# Design review: a nanobody against a bacterial globin

## The covered surface

The nanobody covered a mostly helical face of its target, a bacterial globin. Leucines lay among glutamines and charged side chains on this face, and loops bordered it. Each binding verdict here rests on an assessment of modelled complexes, so neither structures nor outcomes were measured.

Target sequence: MKYGELDGSFLAAGGESGIFSLVEDFYRQMETLPQAKLIRSMHPDDLTESIDKLARFLCAWLGGPKLYREKYGAISIPRAHQHLSISTTERDAWLLCMQKALLNTDYTDDFQQYLLRQLAVPANRCVNAA

Starting nanobody: EVQLVESGGRLVRTGGSLRLSCAASGSTSRIINMGWFRQAPGKEREVVALIMIMLDLLLHADFVKGRFTISRDNAKNTVYLQMNSLKPEDTAVYYCAAETRDRSAMYWGQGTQVTVSS

This is the structural model for those sequences.
Amino acid sequence: MKYGELDGSFLAAGGESGIFSLVEDFYRQMETLPQAKLIRSMHPDDLTESIDKLARFLCAWLGGPKLYREKYGAISIPRAHQHLSISTTERDAWLLCMQKALLNTDYTDDFQQYLLRQLAVPANRCVNAA
Amino acid sequence: EVQLVESGGRLVRTGGSLRLSCAASGSTSRIINMGWFRQAPGKEREVVALIMIMLDLLLHADFVKGRFTISRDNAKNTVYLQMNSLKPEDTAVYYCAAETRDRSAMYWGQGTQVTVSS
Repeated sequence: MKYGELDGSFLAAGGESGIFSLVEDFYRQMETLPQAKLIRSMHPDDLTESIDKLARFLCAWLGGPKLYREKYGAISIPRAHQHLSISTTERDAWLLCMQKALLNTDYTDDFQQYLLRQLAVPANRCVNAA
Repeated sequence: EVQLVESGGRLVRTGGSLRLSCAASGSTSRIINMGWFRQAPGKEREVVALIMIMLDLLLHADFVKGRFTISRDNAKNTVYLQMNSLKPEDTAVYYCAAETRDRSAMYWGQGTQVTVSS
């Protein structure tokens, strides 16, 4: 039952190009939402690499090609963020940015809810501050 | 259509507490976010607190963190803003807001005045 869902998720997200579009809008939300001001400040002024990294990670995470590994190597989400002070406030702002970006897609309501709930897992793994 | 009715705004003294309520009616099943914004005279409307309903995530603006708490009663489609340690700079009209899945707009209540005196 579940073994086909990851590949289905990649295709339902519109594949590589759909996921890149989602991530581009996600960072646009991060640049505009007042709640995201702190997490935006944790990123470089030029978001090109940030967009590339997240989009490539999501491709593999949703059951598509391992584009992050191909370009950047293996990832440990907690270790990749250990140099940052990330509290639950930053996680929640991150998830809000993703919700807003999902609303701008043509994904079904059910798929948007599924993705947001699933993305809370890696977002939780980035939390490292008390 | 969603309708929002706020209540609870009044005059309180510095250091006091106040709880605002916002009851939602209409197409409430389509609401994805609810929250509170405020507008002081001569200032722009600003977000105070927000709840993302599906994930039950609570986001508070930095200027109220630790003092204000948003909460929700799912059974009554009501959100609350508990305001503690009030300061004169918290004086504003507080607006309830709701966002739905459709792309048309955020819905707003009429606002409730909170005045904090010294």

Residues are numbered sequentially along each chain, without an antibody numbering scheme. At the start, the binder's CDR2 laid leucines and methionines over target D92, A93, L95, L96 and Q99, and reached across to Q113, L116 and R117. CDR1 met target Q99 and L103, while CDR3 met K100, L103, D109 and Q113. The framework touched target P34, Q35 and T89.

A script chose the mutations, all in the binder. Each mutant was compared with the reference, meaning the best design up to that point.

## The central leucines and their neighbours

The mutant I32H was a far poorer predicted binder than the starting design. In CDR1, I32 had rested against target L103, whereas the histidine mutant could not be placed reliably on the globin. A polar ring is plausibly a worse partner for leucine than an aliphatic side chain, though no dependable new contacts were available to confirm this.

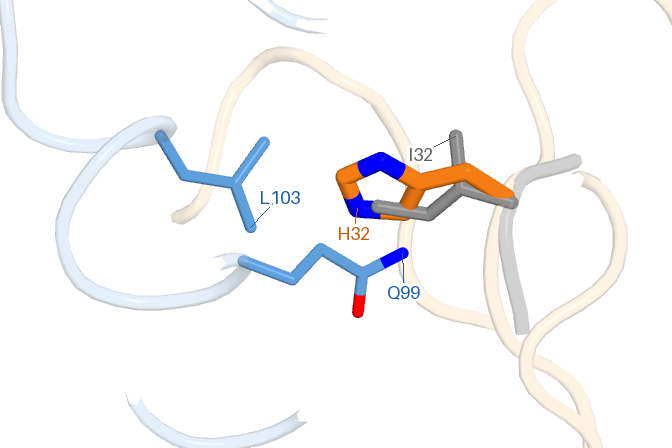
I32H is shown near target Q99 and L103, with the old side chain in gray, the new one in orange and target residues in blue. Throughout, dashed lines are the polar contacts of just the one model drawn; some don't hold up in repeat predictions, and the text doesn't count them.

L57T in CDR2 and R103G in CDR3 together left computed binding about the same. The shorter T57 still touched target D92 but no longer reached L95, and G103 gave up the arginine's hydrogen bond to the backbone of target L103. Binder L59 also came away from target L96. Either these contacts mattered little here or the mutations offset each other. Neither was carried forward.

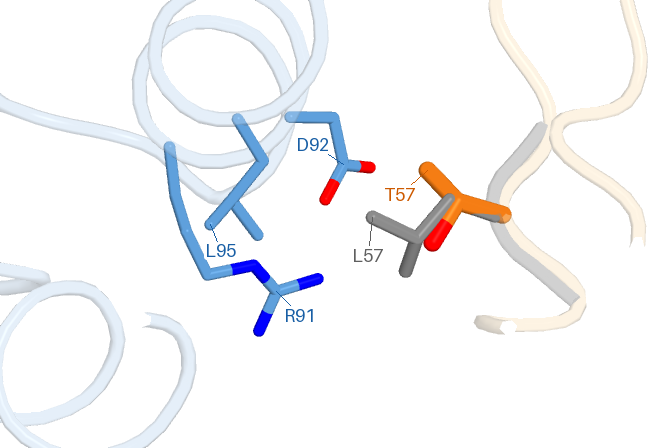
L57T is shown with target R91, D92 and L95.

With L55Y, computed binding went down sharply. This CDR2 leucine had nestled among target L95, L116 and R117, and the mutant had no trustworthy bound arrangement. Tyrosine's larger, hydroxyl-tipped ring may have been too much for that space.

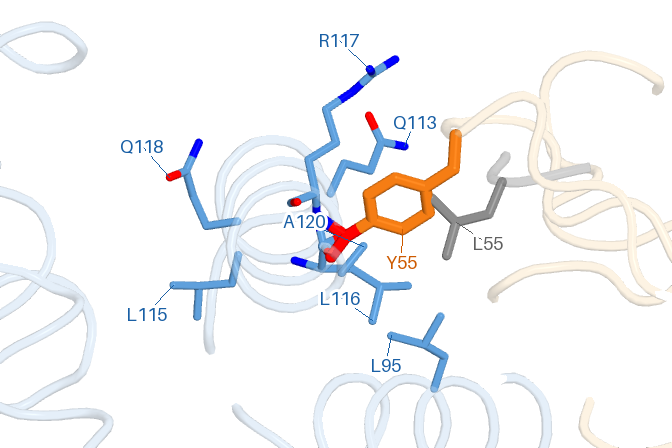
L55Y is shown among target residues including L95, L116 and R117.

N33E underperformed the reference by a wide margin in silico. The CDR1 asparagine had formed a hydrogen bond with target Q99, but the glutamate mutant's placement was too uncertain to assign contacts. A longer, negatively charged side chain probably fitted badly where a short, neutral amide had served.

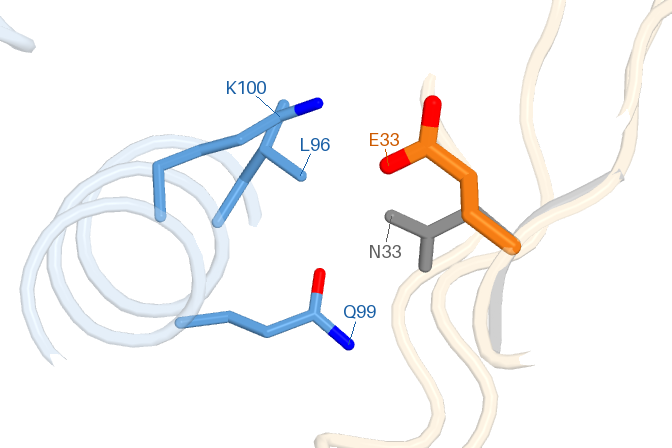
N33E, laid onto the earlier design's pose, is shown with target L96, Q99 and K100.

The CDR2 double mutant L50F and L58E was expected to be a weaker binder. L50 had leaned on target L96, while L58 had only grazed D92, and no reliable complex emerged after the change. Phenylalanine might have crowded L96, or glutamate might have been repelled by D92, but the two effects could not be separated.

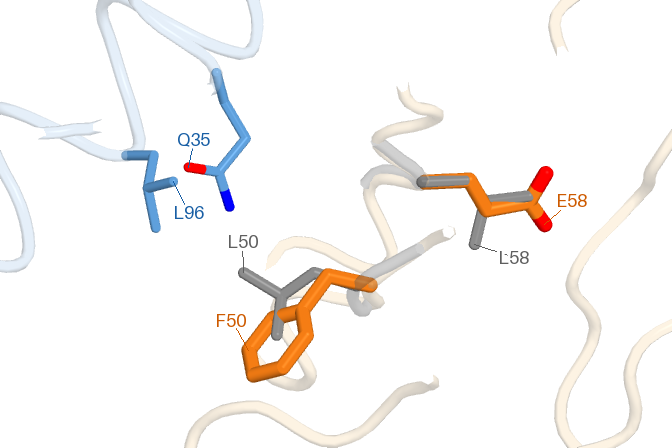
L50F and L58E are shown with target Q35 and L96.

## CDR2 across the helices

M54P made a much poorer predicted binder. The flexible methionine had stretched over target Q113, L116 and R117, whereas the proline mutant's position on the target was unresolved. Proline lacks that reach and also constrains the backbone, and either could have hurt. The starting design remained the reference.

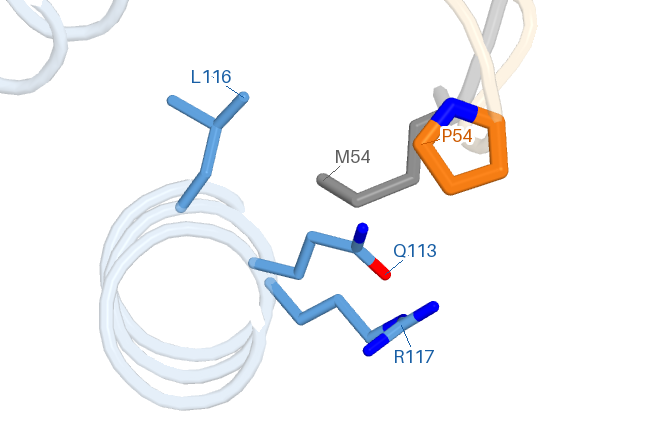
M54P is shown with target Q113, L116 and R117.

L57I greatly outperformed the starting design in silico and became the reference. Isoleucine touched target D92 and L95, just as leucine had, and binder L59 lost its contact with target A93. The contacts therefore did not explain the gain. Branching closer to the backbone may have steadied this part of CDR2 while keeping it hydrophobic, a combination that the earlier threonine did not offer.

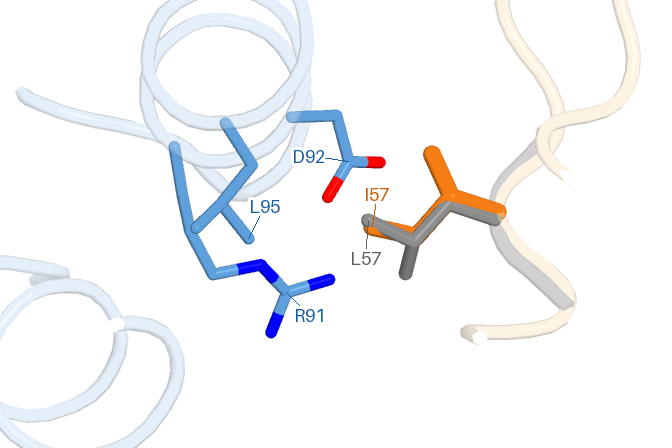
L57I is shown with target R91, D92 and L95.

Computed binding went down with L59W. The leucine had lain against target D92 and L96, but tryptophan met Q35 in a target loop instead. The bulky ring apparently could not take the leucine's place on the helix, and its new contact seemed not to compensate.

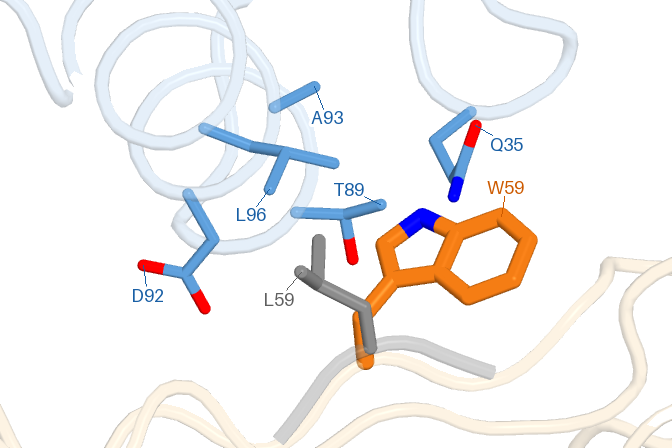
L59W is shown with target Q35, T89, D92, A93 and L96.

I57R was expected to be a weaker binder than the reference. Arginine kept the contact with target D92, lost the one with L95 and brought its positive charge close to target R91. Binder L59 also shifted from target L96 to A93. Charge repulsion and reduced hydrophobic packing were plausible causes, and I57 was retained.

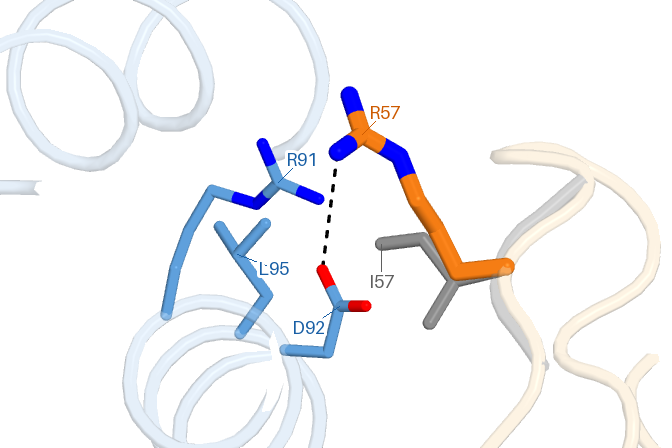
I57R is shown with target R91, D92 and L95.

M54G underperformed heavily in silico. Where methionine had covered target Q113, L116 and R117, glycine merely brushed R117. Rigid proline and flexible glycine had both fared badly, which suggested that the common problem was the missing methionine side chain.

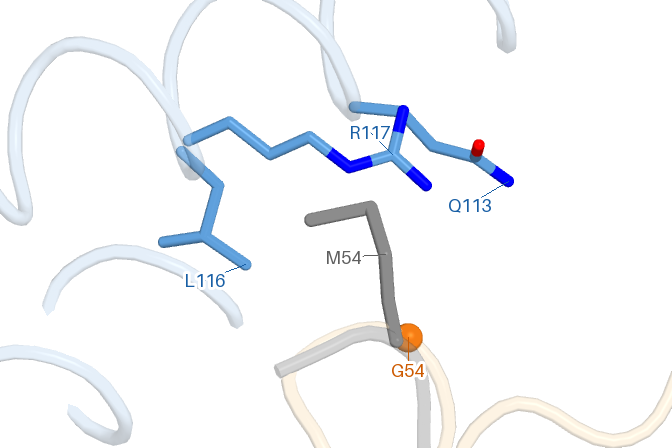
M54G is shown with target Q113, L116 and R117.

## CDR3 and CDR1 around target L103

S104G, in CDR3, gave a better predicted binder and joined L57I in the reference. Serine had made no persistent contact, and glycine only skimmed target L103. Elsewhere, however, binder I32 gained a contact with target Q99, and binder R103 formed a salt bridge with target D106. The benefit was probably indirect, with glycine's backbone freedom letting nearby residues settle against the target.

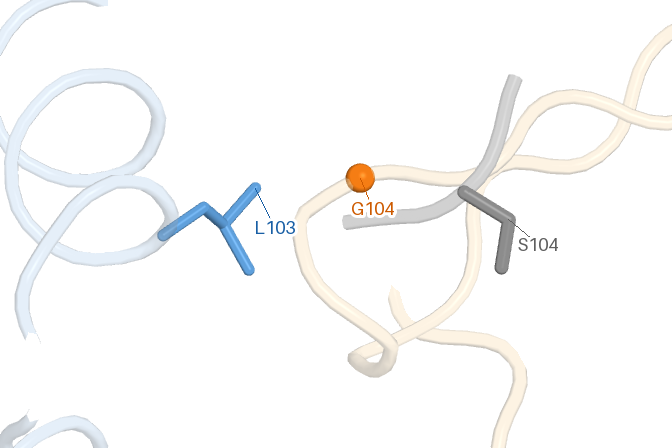
S104G is shown beside target L103, with the old binder laid onto the new pose.

E99L sent computed binding down steeply. The CDR3 glutamate had lain against target K100 and formed a salt bridge with it, while the leucine touched target L103 instead. A hydrophobic contact seemed a poor exchange for the charge pair, so E99 stayed.

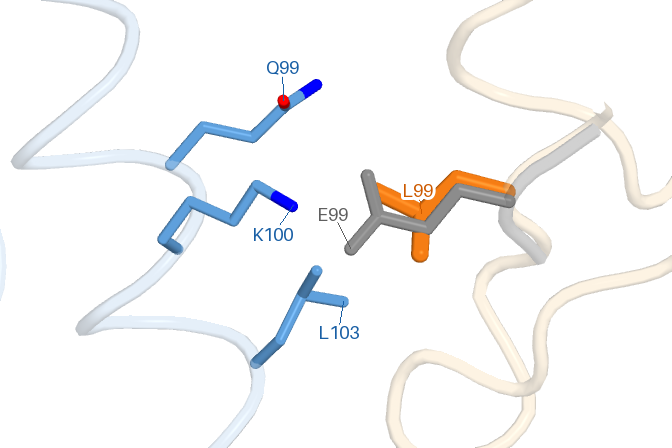
E99L is shown with target Q99, K100 and L103.

The mutant combining I32V in CDR1 with R101Y in CDR3 outperformed the reference in silico, and both mutations were carried forward. V32 preserved the contacts with target Q99 and L103. R101 had touched target D109, whereas Y101 spread over L103, D109, Q112 and Q113 and formed a hydrogen bond with Q113.

Binder E99 also gained a contact with target L103, although binder V47 left target P34 and binder L55 and I57 both left target L95. The tyrosine's broad ring and polar tip offered a tempting explanation, but neither mutation was tested alone, so the gain belonged to the pair.

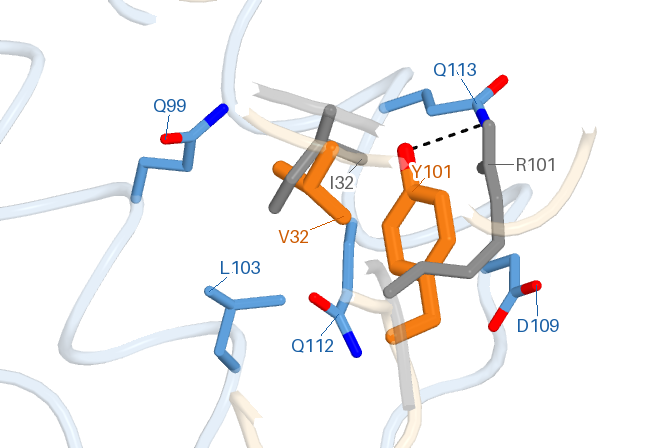
R101Y and I32V are shown with target Q99, L103, D109, Q112 and Q113.

N33Y was expected to be a far weaker binder than this updated reference. Tyrosine traded the hydrogen bond to target Q99 for packing and a hydrogen bond with K100. Binder E99 stopped packing against that lysine, and binder R103 lost its hydrogen bond to the backbone of target T105. Binder I57 and L59 regained target L95 and L96, respectively, without rescuing the result. Taken with N33E, this suggested that the site suited a small, neutral partner for Q99.

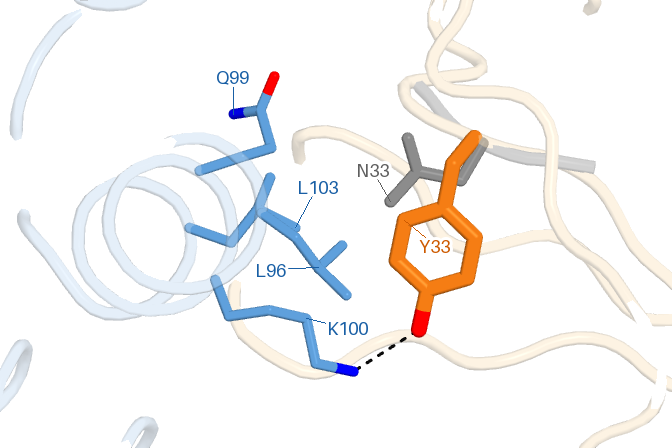
N33Y is shown with target L96, Q99, K100 and L103.

R103S was a much poorer predicted binder. The arginine had formed hydrogen bonds to the backbone of target N104 and T105, rested against N104 and paired with the charge of D106. Serine held no lasting contact, and the nanobody sat differently on the target. The earlier mutant containing R103G had changed little, but it also carried L57T and preceded the D106 salt bridge. The arginine's value therefore appeared to depend on how fully it engaged this loop.

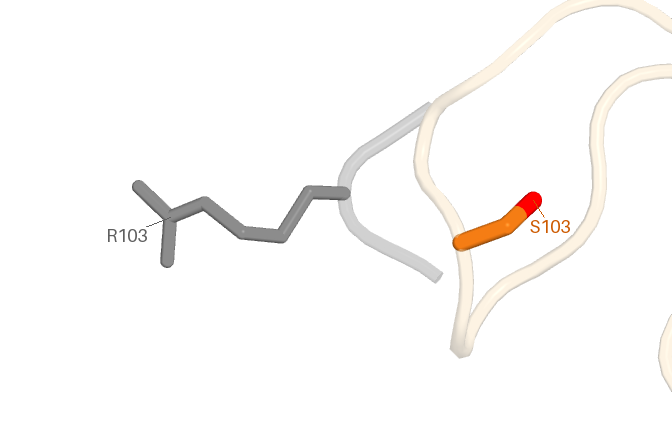
R103S is shown with the old binder laid onto the new pose and no target residue near enough to draw.

## The whole interface

The best design carried I32V, L57I, R101Y and S104G. It was expected to be a far stronger binder than the start, and its interface was predicted with confidence.

Final nanobody: EVQLVESGGRLVRTGGSLRLSCAASGSTSRIVNMGWFRQAPGKEREVVALIMIMLDILLHADFVKGRFTISRDNAKNTVYLQMNSLKPEDTAVYYCAAETYDRGAMYWGQGTQVTVSS

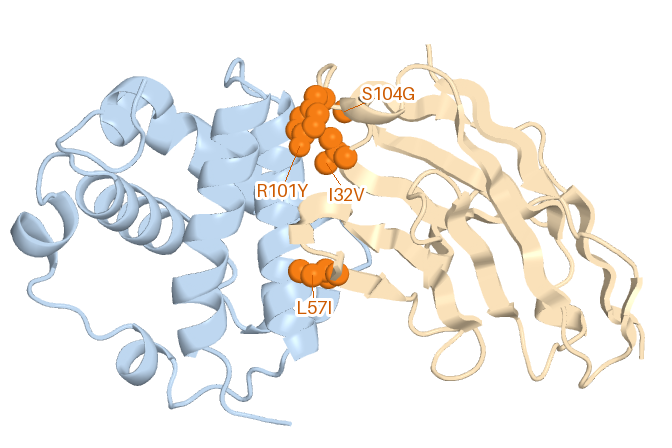
The final complex is shown with the target in pale blue, the binder in pale orange and side chains that differ from the start as orange spheres.

Across the helices, the predictions favored a hydrophobic, nonaromatic CDR2 surface. Binder L50 and M52 covered target L96, with M52 also reaching L95 and Q99. The long M54 spanned target Q113, L116 and R117, L55 met L116, and I57 and L59 lay against D92. In CDR1, the preference was for an aliphatic residue at position 32 beside target L103, and for asparagine at 33 as a partner for target Q99.

In CDR3, the predictions favored complementary charges, with binder E99 against target K100 and binder R103 against target D106, alongside glycine at binder position 104. Y101, tested only together with V32, bridged target L103 and Q113. The final model also paired R30 of CDR1 with target D109.

The predictions argued against large aromatic rings at binder positions 33, 55 and 59, histidine at 32, negative charge at 33, positive charge at 57, and the combination of L50F with L58E. They also disfavored giving up the side chains of M54, E99 or, once it had engaged the target loop, R103.